# Reading a nanobody interface, one variant at a time

A phenylalanine, with its flat, water-avoiding ring, sits on a helix of our target, a DUF2285 domain-containing protein from Sphingomonadaceae. What should a binder offer the surface around it?

Target sequence: MPCTVFEVRRLAPEASVATRYDQQHFVTYARLLSAERAGADWREAASSILLCDVDRDPDGSRQCWESHLARAHWVVGA

The binder is a nanobody of 112 residues, with the loops CDR1, CDR2 and CDR3 mounted on a framework.

Starting sequence: EVQLVESGGGLVQAGGSLRLSCVASGITISDSLLAWYRQPPGNERDWVATISPRGIFYADSVKGRFTVSRDNAKNTLYLQMNSLEPEDTATYYCWDIFRNIWGQGTLVTVSS

The predicted pose of the binder on its target:
Amino acid sequence: MPCTVFEVRRLAPEASVATRYDQQHFVTYARLLSAERAGADWREAASSILLCDVDRDPDGSRQCWESHLARAHWVVGA
Amino acid sequence: EVQLVESGGGLVQAGGSLRLSCVASGITISDSLLAWYRQPPGNERDWVATISPRGIFYADSVKGRFTVSRDNAKNTLYLQMNSLEPEDTATYYCWDIFRNIWGQGTLVTVSS
């Protein structure tokens, strides 16, 4: 299985169709949704799944987490 | 516990069609993020298509020729492959992205 770590942007796409970025990050989206269902703290999800430096940039990390989680929900239709 | 089993592969002439099946157990496919990938001989696995409750997404190389569908009553994901080309020769896998579980694959050989 090819396993390339794709770069996480600060903001996920807002397009009305799936993008190449989405295709590259379906696993990331699934992990975010699983963490949400498990009640995980957003700081833990941002740092471990999105690889954000929450301590250095808490506002940017929150924005990154929110945008990607919203996109994950859009992709799965929830 | 969670299992995905692909079937329907075989030898087909260029221009022909095949339908692959992926039977799931231990999950409900209507609530899952599932994908088809393929691995050509001697190459890495390539994305083919993804199905979610939101919709179905295809790689450019297969768009218009391949169609994904599902039968929720049978808990089965299908890949209808039309206008097959020798470059479509590969082992085809279904993948549960949420659980990171792969099927064993089914071989499709397209002869010219």

Numbering is sequential along each chain and follows no antibody scheme. All structures and outcomes here are computed predictions, not measurements. Each variant is made from the running best, initially the starting design, which has no reliably predicted placement on the target.

## The binder's CDR2 and CDR3

Would you expect F57H+F98M to help this binder engage the target?

Result: No, it is predicted to hinder engagement. CDR2 trades a phenylalanine for a more polar ring, and CDR3 trades one for a flexible chain. Neither design docks convincingly, so contacts cannot explain the decline.

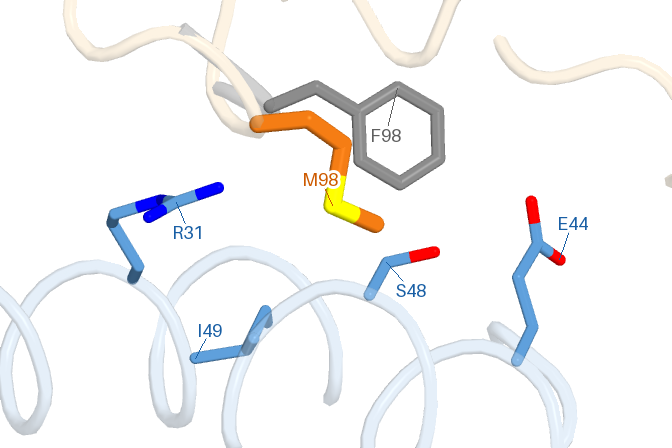
F98M, with the old binder laid onto the new pose, shows the old side chain in gray, the new one in orange and target R31, E44, S48 and I49 in blue. Here and below, any dashes link polar atoms that lie close in one sampled model; the text goes by what most predictions agree on, which may be fewer bonds.

Is the S52I+F57Y version a better binder than the running best?

Result: No, they are predicted to be on par. The model does now place CDR2, with I52 against target F26 and V75, and Y57 against target A18, Q23 and F26. This brings no overall gain, so the starting design stays.

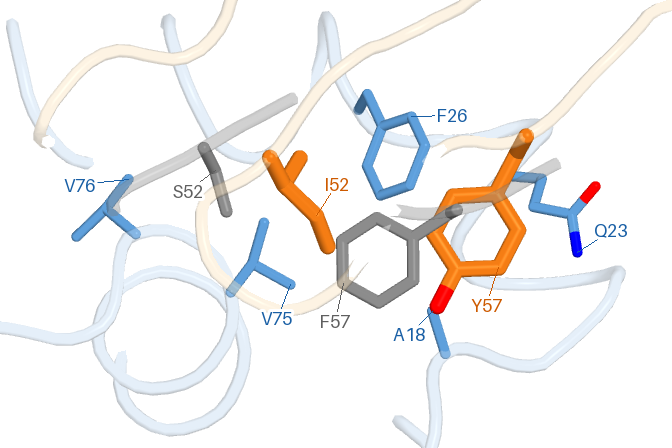
S52I+F57Y is shown with target A18, Q23, F26, V75 and V76.

Does the binder bind the target better with W95F?

Result: No, predicted binding is about the same. This CDR3 residue becomes smaller but stays aromatic. Placement is uncertain with either ring, leaving no contacts to compare, and W95 is retained.

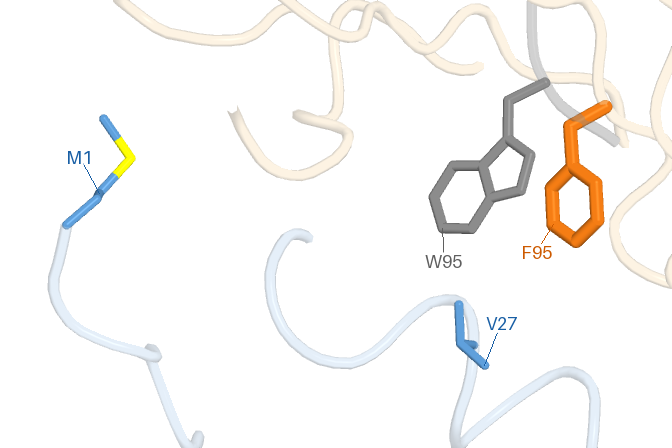
W95F is shown with target M1 and V27.

Does T50Y+R54D undermine the running best?

Result: Yes, the prediction is worse. CDR2 gains a bulky ring and swaps a positive charge for a negative one. Without a dependable complex for either design, the cause remains open.

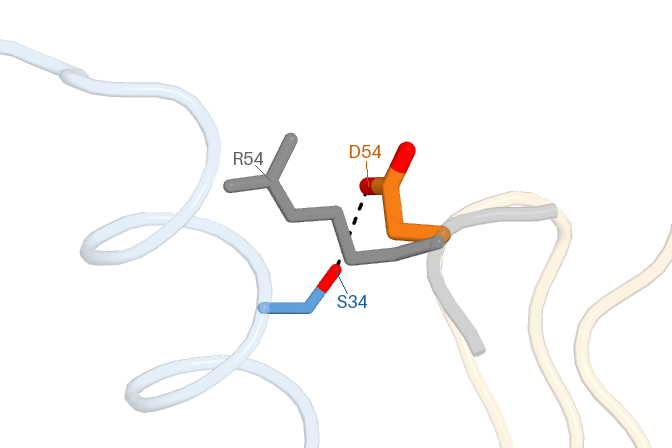
R54D is shown with target S34, the old binder laid onto the new pose.

Can S52A+F98L be regarded as beneficial for engagement of the target?

Result: Yes, the predicted benefit is large, and this becomes the running best. The binder now takes a definite position, with its A52 against target F26 and its L98 against target A30 and V76. Modestly sized nonpolar side chains plausibly suit this hydrophobic surface, though neither substitution can be credited alone.

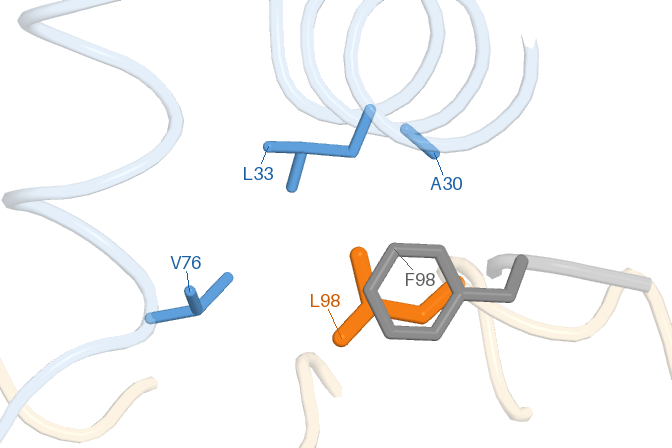
F98L is shown with target A30, L33 and V76.

## The target's chain ends and helical face

Would you expect S32T+G55A to help this binder engage the target?

Result: Yes, it is predicted to help, and both substitutions are carried forward. Neither old residue has a steady contact, whereas T32 in CDR1 grazes target V76 and A55 in CDR2 grazes target A18 and V75.

Elsewhere, binder L33, W47 and A52 gain packing against target A30, F26 and V75 respectively, while binder L98 leaves target V76. The added methyl groups may work mainly by adjusting how the loops sit.

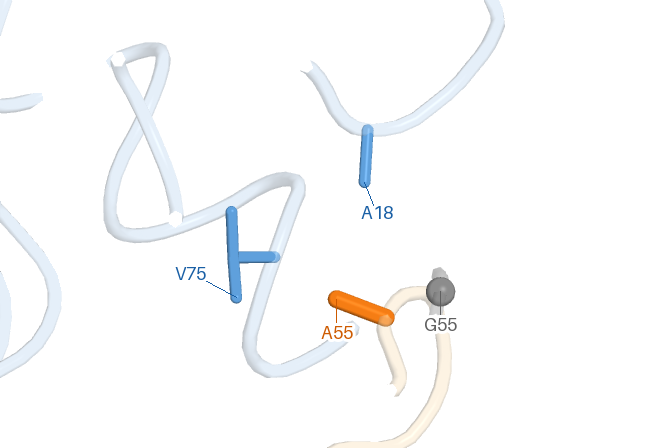
G55A is shown with target A18 and V75.

Is the L98K+N100R version a better binder than the running best?

Result: No, it is predicted to be far poorer. In the running best, binder L98 rests against target A30 and L33 and makes a backbone hydrogen bond to target S34, while binder N100 meets target M1. The variant has no reliable placement. Two added positive charges in CDR3 probably suit this largely nonpolar patch poorly, especially with target R37 nearby.

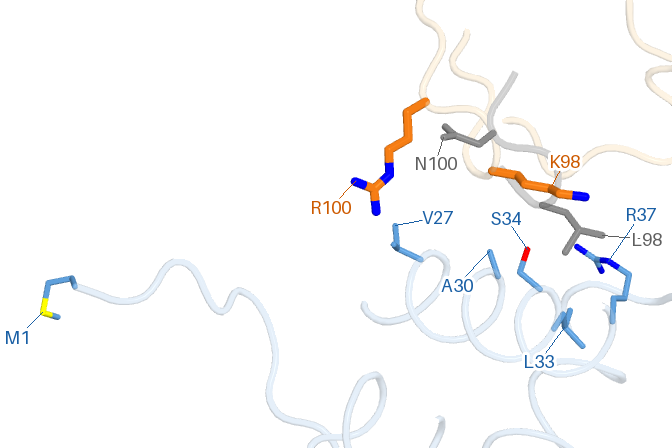
L98K+N100R is shown with target M1, V27, A30, L33, S34 and R37.

Does the binder bind the target better with Y58V?

Result: No, about the same in the prediction, so Y58 stays. Tyrosine and valine both only brush target Q23, suggesting that this CDR2 ring contributes little to the interface.

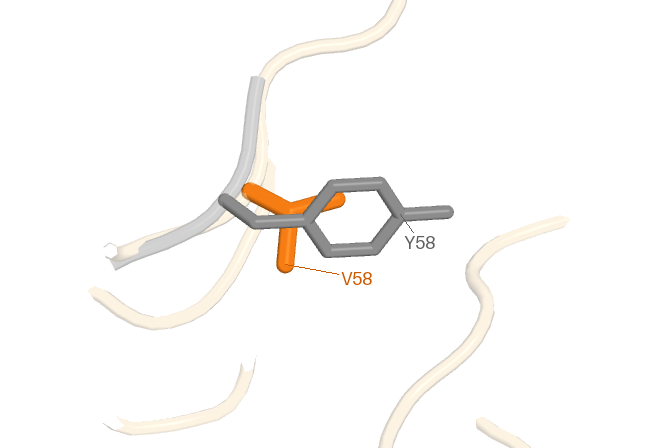
Y58V is shown with no target residue close enough to draw.

Does D31F undermine what the running best already does well?

Result: No, it is predicted to keep pace, though it is not adopted. In CDR1, D31 skims target V76, whereas F31 lies against target G77. Binder L98 gains packing with target S34, but binder F57, W95 and N100 lose it with target F26, P2 and M1 respectively. The gains and losses may cancel.

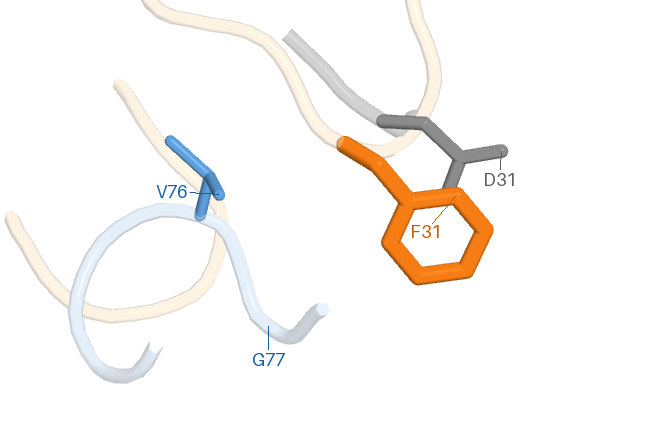
D31F is shown with target V76 and G77.

Can R54N be regarded as beneficial for engagement of the target?

Result: Yes, it is predicted to be beneficial and joins the running best. At this CDR2 position, both residues pack against target W74 and V75, hydrogen-bond to the W74 backbone and share a backbone-to-backbone hydrogen bond with V75.

These unchanged contacts do not explain the gain, though a shorter, neutral side chain may do the same job more easily. Elsewhere, binder L33 picks up target V75 and binder L98 picks up target S34, while binder N100 and W102 release target M1 and P2.

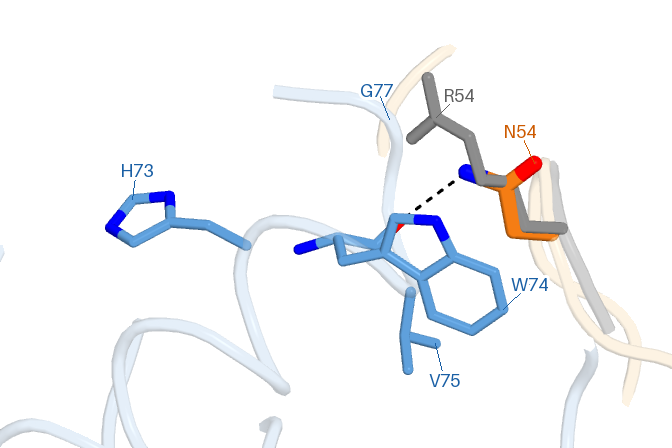
R54N is shown with target H73, W74, V75 and G77.

Would you expect N100I to help this binder engage the target?

Result: No, it is predicted to hinder engagement severely. Binder N100 has no lasting target contact at this stage, yet with isoleucine the binder no longer docks convincingly. Perhaps the branched, nonpolar side chain disturbs the shape of CDR3. A residue without contacts is not necessarily free to change.

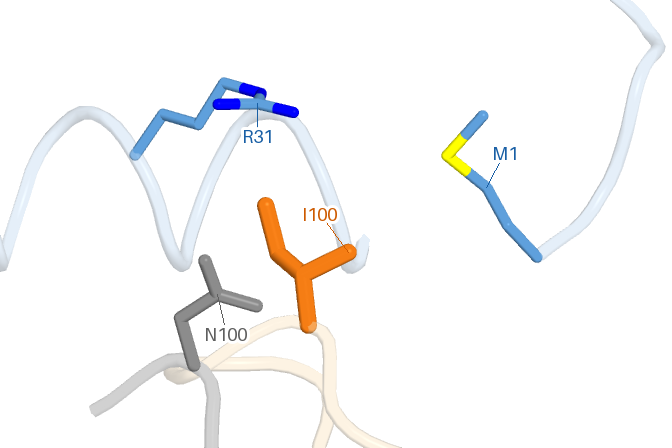
N100I is shown with target M1 and R31.

## Around target F26 and V75

Is the F57R version a better binder than the running best?

Result: No, it is predicted to be much poorer. Binder F57 nestles against target A18, D22, Q23 and F26, and with arginine no dependable complex emerges. Although target D22 offers an opposite charge, the patch seems to need the ring's broad packing surface more.

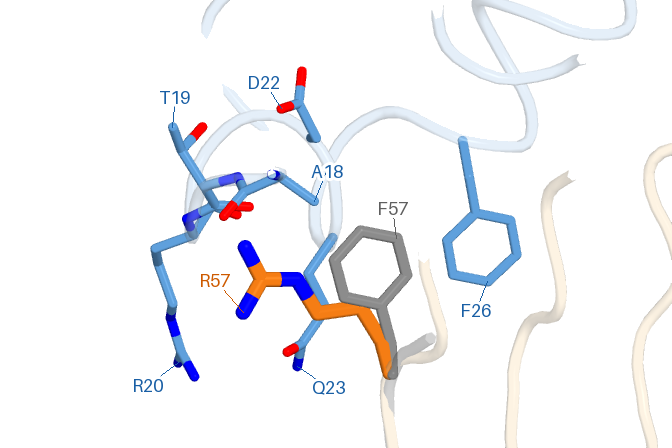
F57R, laid onto the earlier design's pose, is shown with target A18, T19, R20, D22, Q23 and F26.

Does the binder bind the target better with F57I+R99K?

Result: No, predicted binding is far worse, and placement becomes uncertain. Isoleucine is hydrophobic but lacks the flat face that binder F57 presents to the target. In CDR3, R99 lies near the like-charged target R37, and lysine keeps that positive charge. Losing the ring is a plausible cause, but the pair does not isolate it.

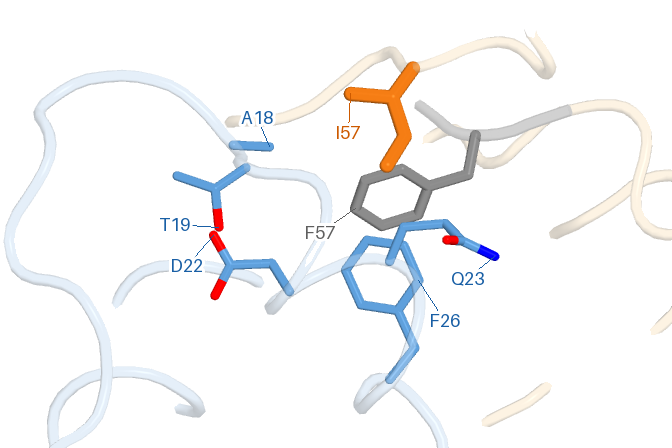
F57I is shown with target A18, T19, D22, Q23 and F26.

Does I97A undermine what the running best already does well?

Result: No, it is predicted to build on it, and becomes the running best. Binder I97 presses against target F26, V27 and A30, while A97 only lightly meets target M1 and A30. Binder L33 also loses its packing with target A30, V75 and V76.

In exchange, binder N100 packs against target M1 and hydrogen-bonds to its backbone, and binder W102 regains target P2. Removing bulk may let CDR3 settle closer to the target's N-terminus.

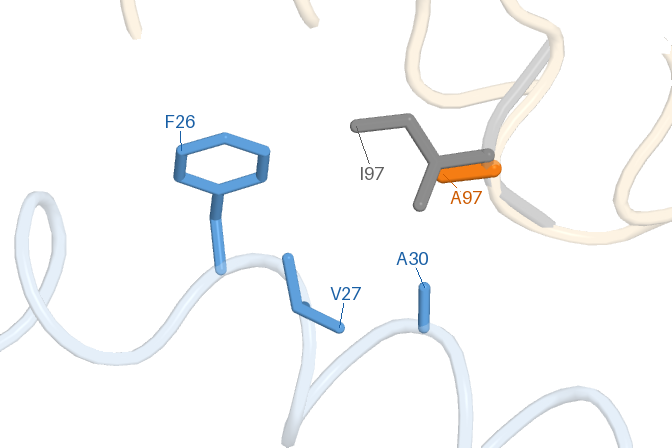
I97A is shown with target F26, V27 and A30.

Can S30F+N54E be regarded as beneficial for engagement of the target?

Result: No, it is predicted to be strongly detrimental. In the running best, S30 in CDR1 just reaches target V76, and N54 in CDR2 packs and hydrogen-bonds with target W74 and V75. The variant cannot be placed reliably. A negative charge may sit poorly beside the target's backbone carbonyls, or the new ring may crowd CDR1.

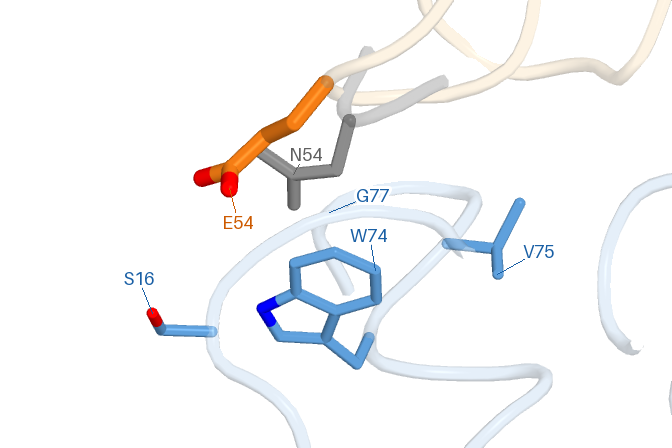
N54E, laid onto the earlier design's pose, is shown with target S16, W74, V75 and G77.

## The binder's aromatic side chains

Would you expect F57K to help this binder engage the target?

Result: No, it is predicted to hinder engagement greatly. Binder F57 now lies against target A18, D22 and Q23, and lysine leaves the binder without a well-defined position. As with arginine, a flexible, positively charged chain appears to be a poor replacement for the ring.

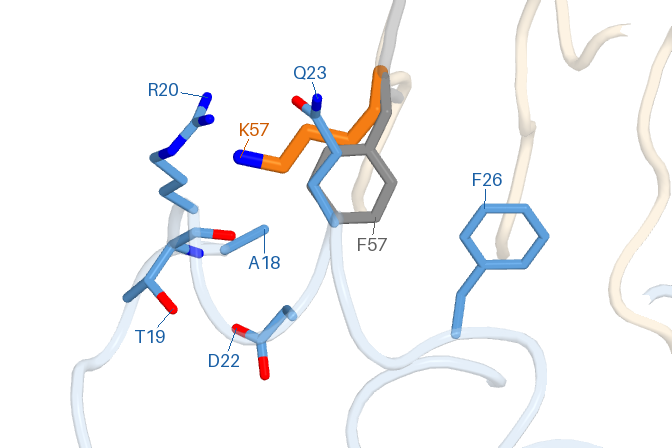
F57K, laid onto the earlier design's pose, is shown with target A18, T19, R20, D22, Q23 and F26.

Is the Y58A+W95E version a better binder than the running best?

Result: No, it is predicted to be poorer. Binder A58 brushes target Q23 just as Y58 does. Binder W95, however, covers target M1, P2 and V27, while E95 finds no steady partner.

Binder N100 and W102 also lose their hold on target M1 and P2. A new salt bridge from binder D60 to target R20 and packing of binder L33 against target V76 do not make up the difference. Since position 58 tolerates valine, W95E is the likelier cause.

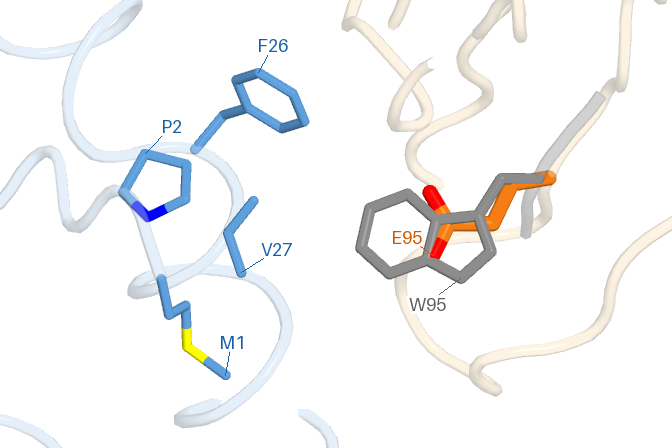
W95E is shown with target M1, P2, F26 and V27.

Does the binder bind the target better with F57I+W95F?

Result: No, predicted binding is far worse. The pair alters both the ring facing target A18, D22 and Q23 and the ring facing target M1, P2 and V27, and no convincing complex remains. F57I is again a suspect. Still, W95F is tested alone only in a design of uncertain placement, so it may also do harm here.

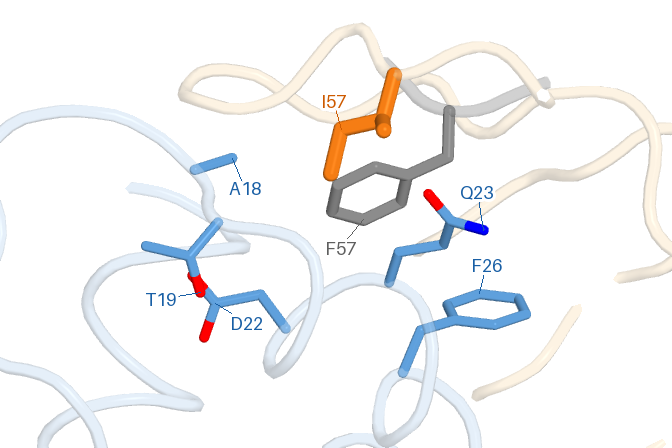
F57I is shown with target A18, T19, D22, Q23 and F26.

## The whole interface

The overall best design is the one reached with I97A, carrying S32T+S52A+R54N+G55A+I97A+F98L. It is predicted to bind far better than the start, and its interface is modelled with confidence.

Final sequence: EVQLVESGGGLVQAGGSLRLSCVASGITISDTLLAWYRQPPGNERDWVATIAPNAIFYADSVKGRFTVSRDNAKNTLYLQMNSLEPEDTATYYCWDALRNIWGQGTLVTVSS

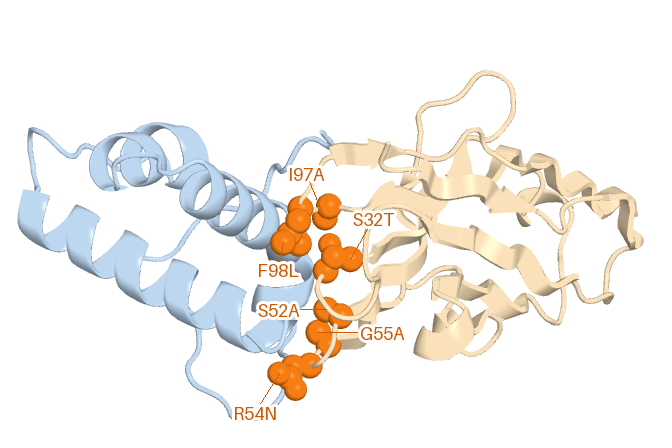
The final complex shows the target in pale blue and the binder in pale orange, with side chains that differ from the start as orange spheres.

What does this target want from a binder? The predictions favor a largely nonpolar surface around target F26, supplied by binder L33, W47 and T50. Beside it they favor an aromatic ring at binder position 57, facing target A18, D22 and Q23. Along target W74 to V76, they favor compact A52 and P53 in the binder, with neutral N54 hydrogen-bonding to the target backbone. Binder T32 and A55 help as a pair.

In CDR3, the predictions favor a small residue at 97 and leucine at 98, which meets target L33 and S34. Target M1 and P2 are held by the binder's aromatic Y37, W95 and W102 and its polar N100. Binder positions 31 and 58 tolerate the single substitutions tried.

The predictions argue most clearly against a positive charge at binder position 57 and isoleucine at 100. With less certainty, because the evidence comes from pairs, they also disfavor isoleucine at 57, acidic residues at 54 and 95, and positive charges at 98 and 100.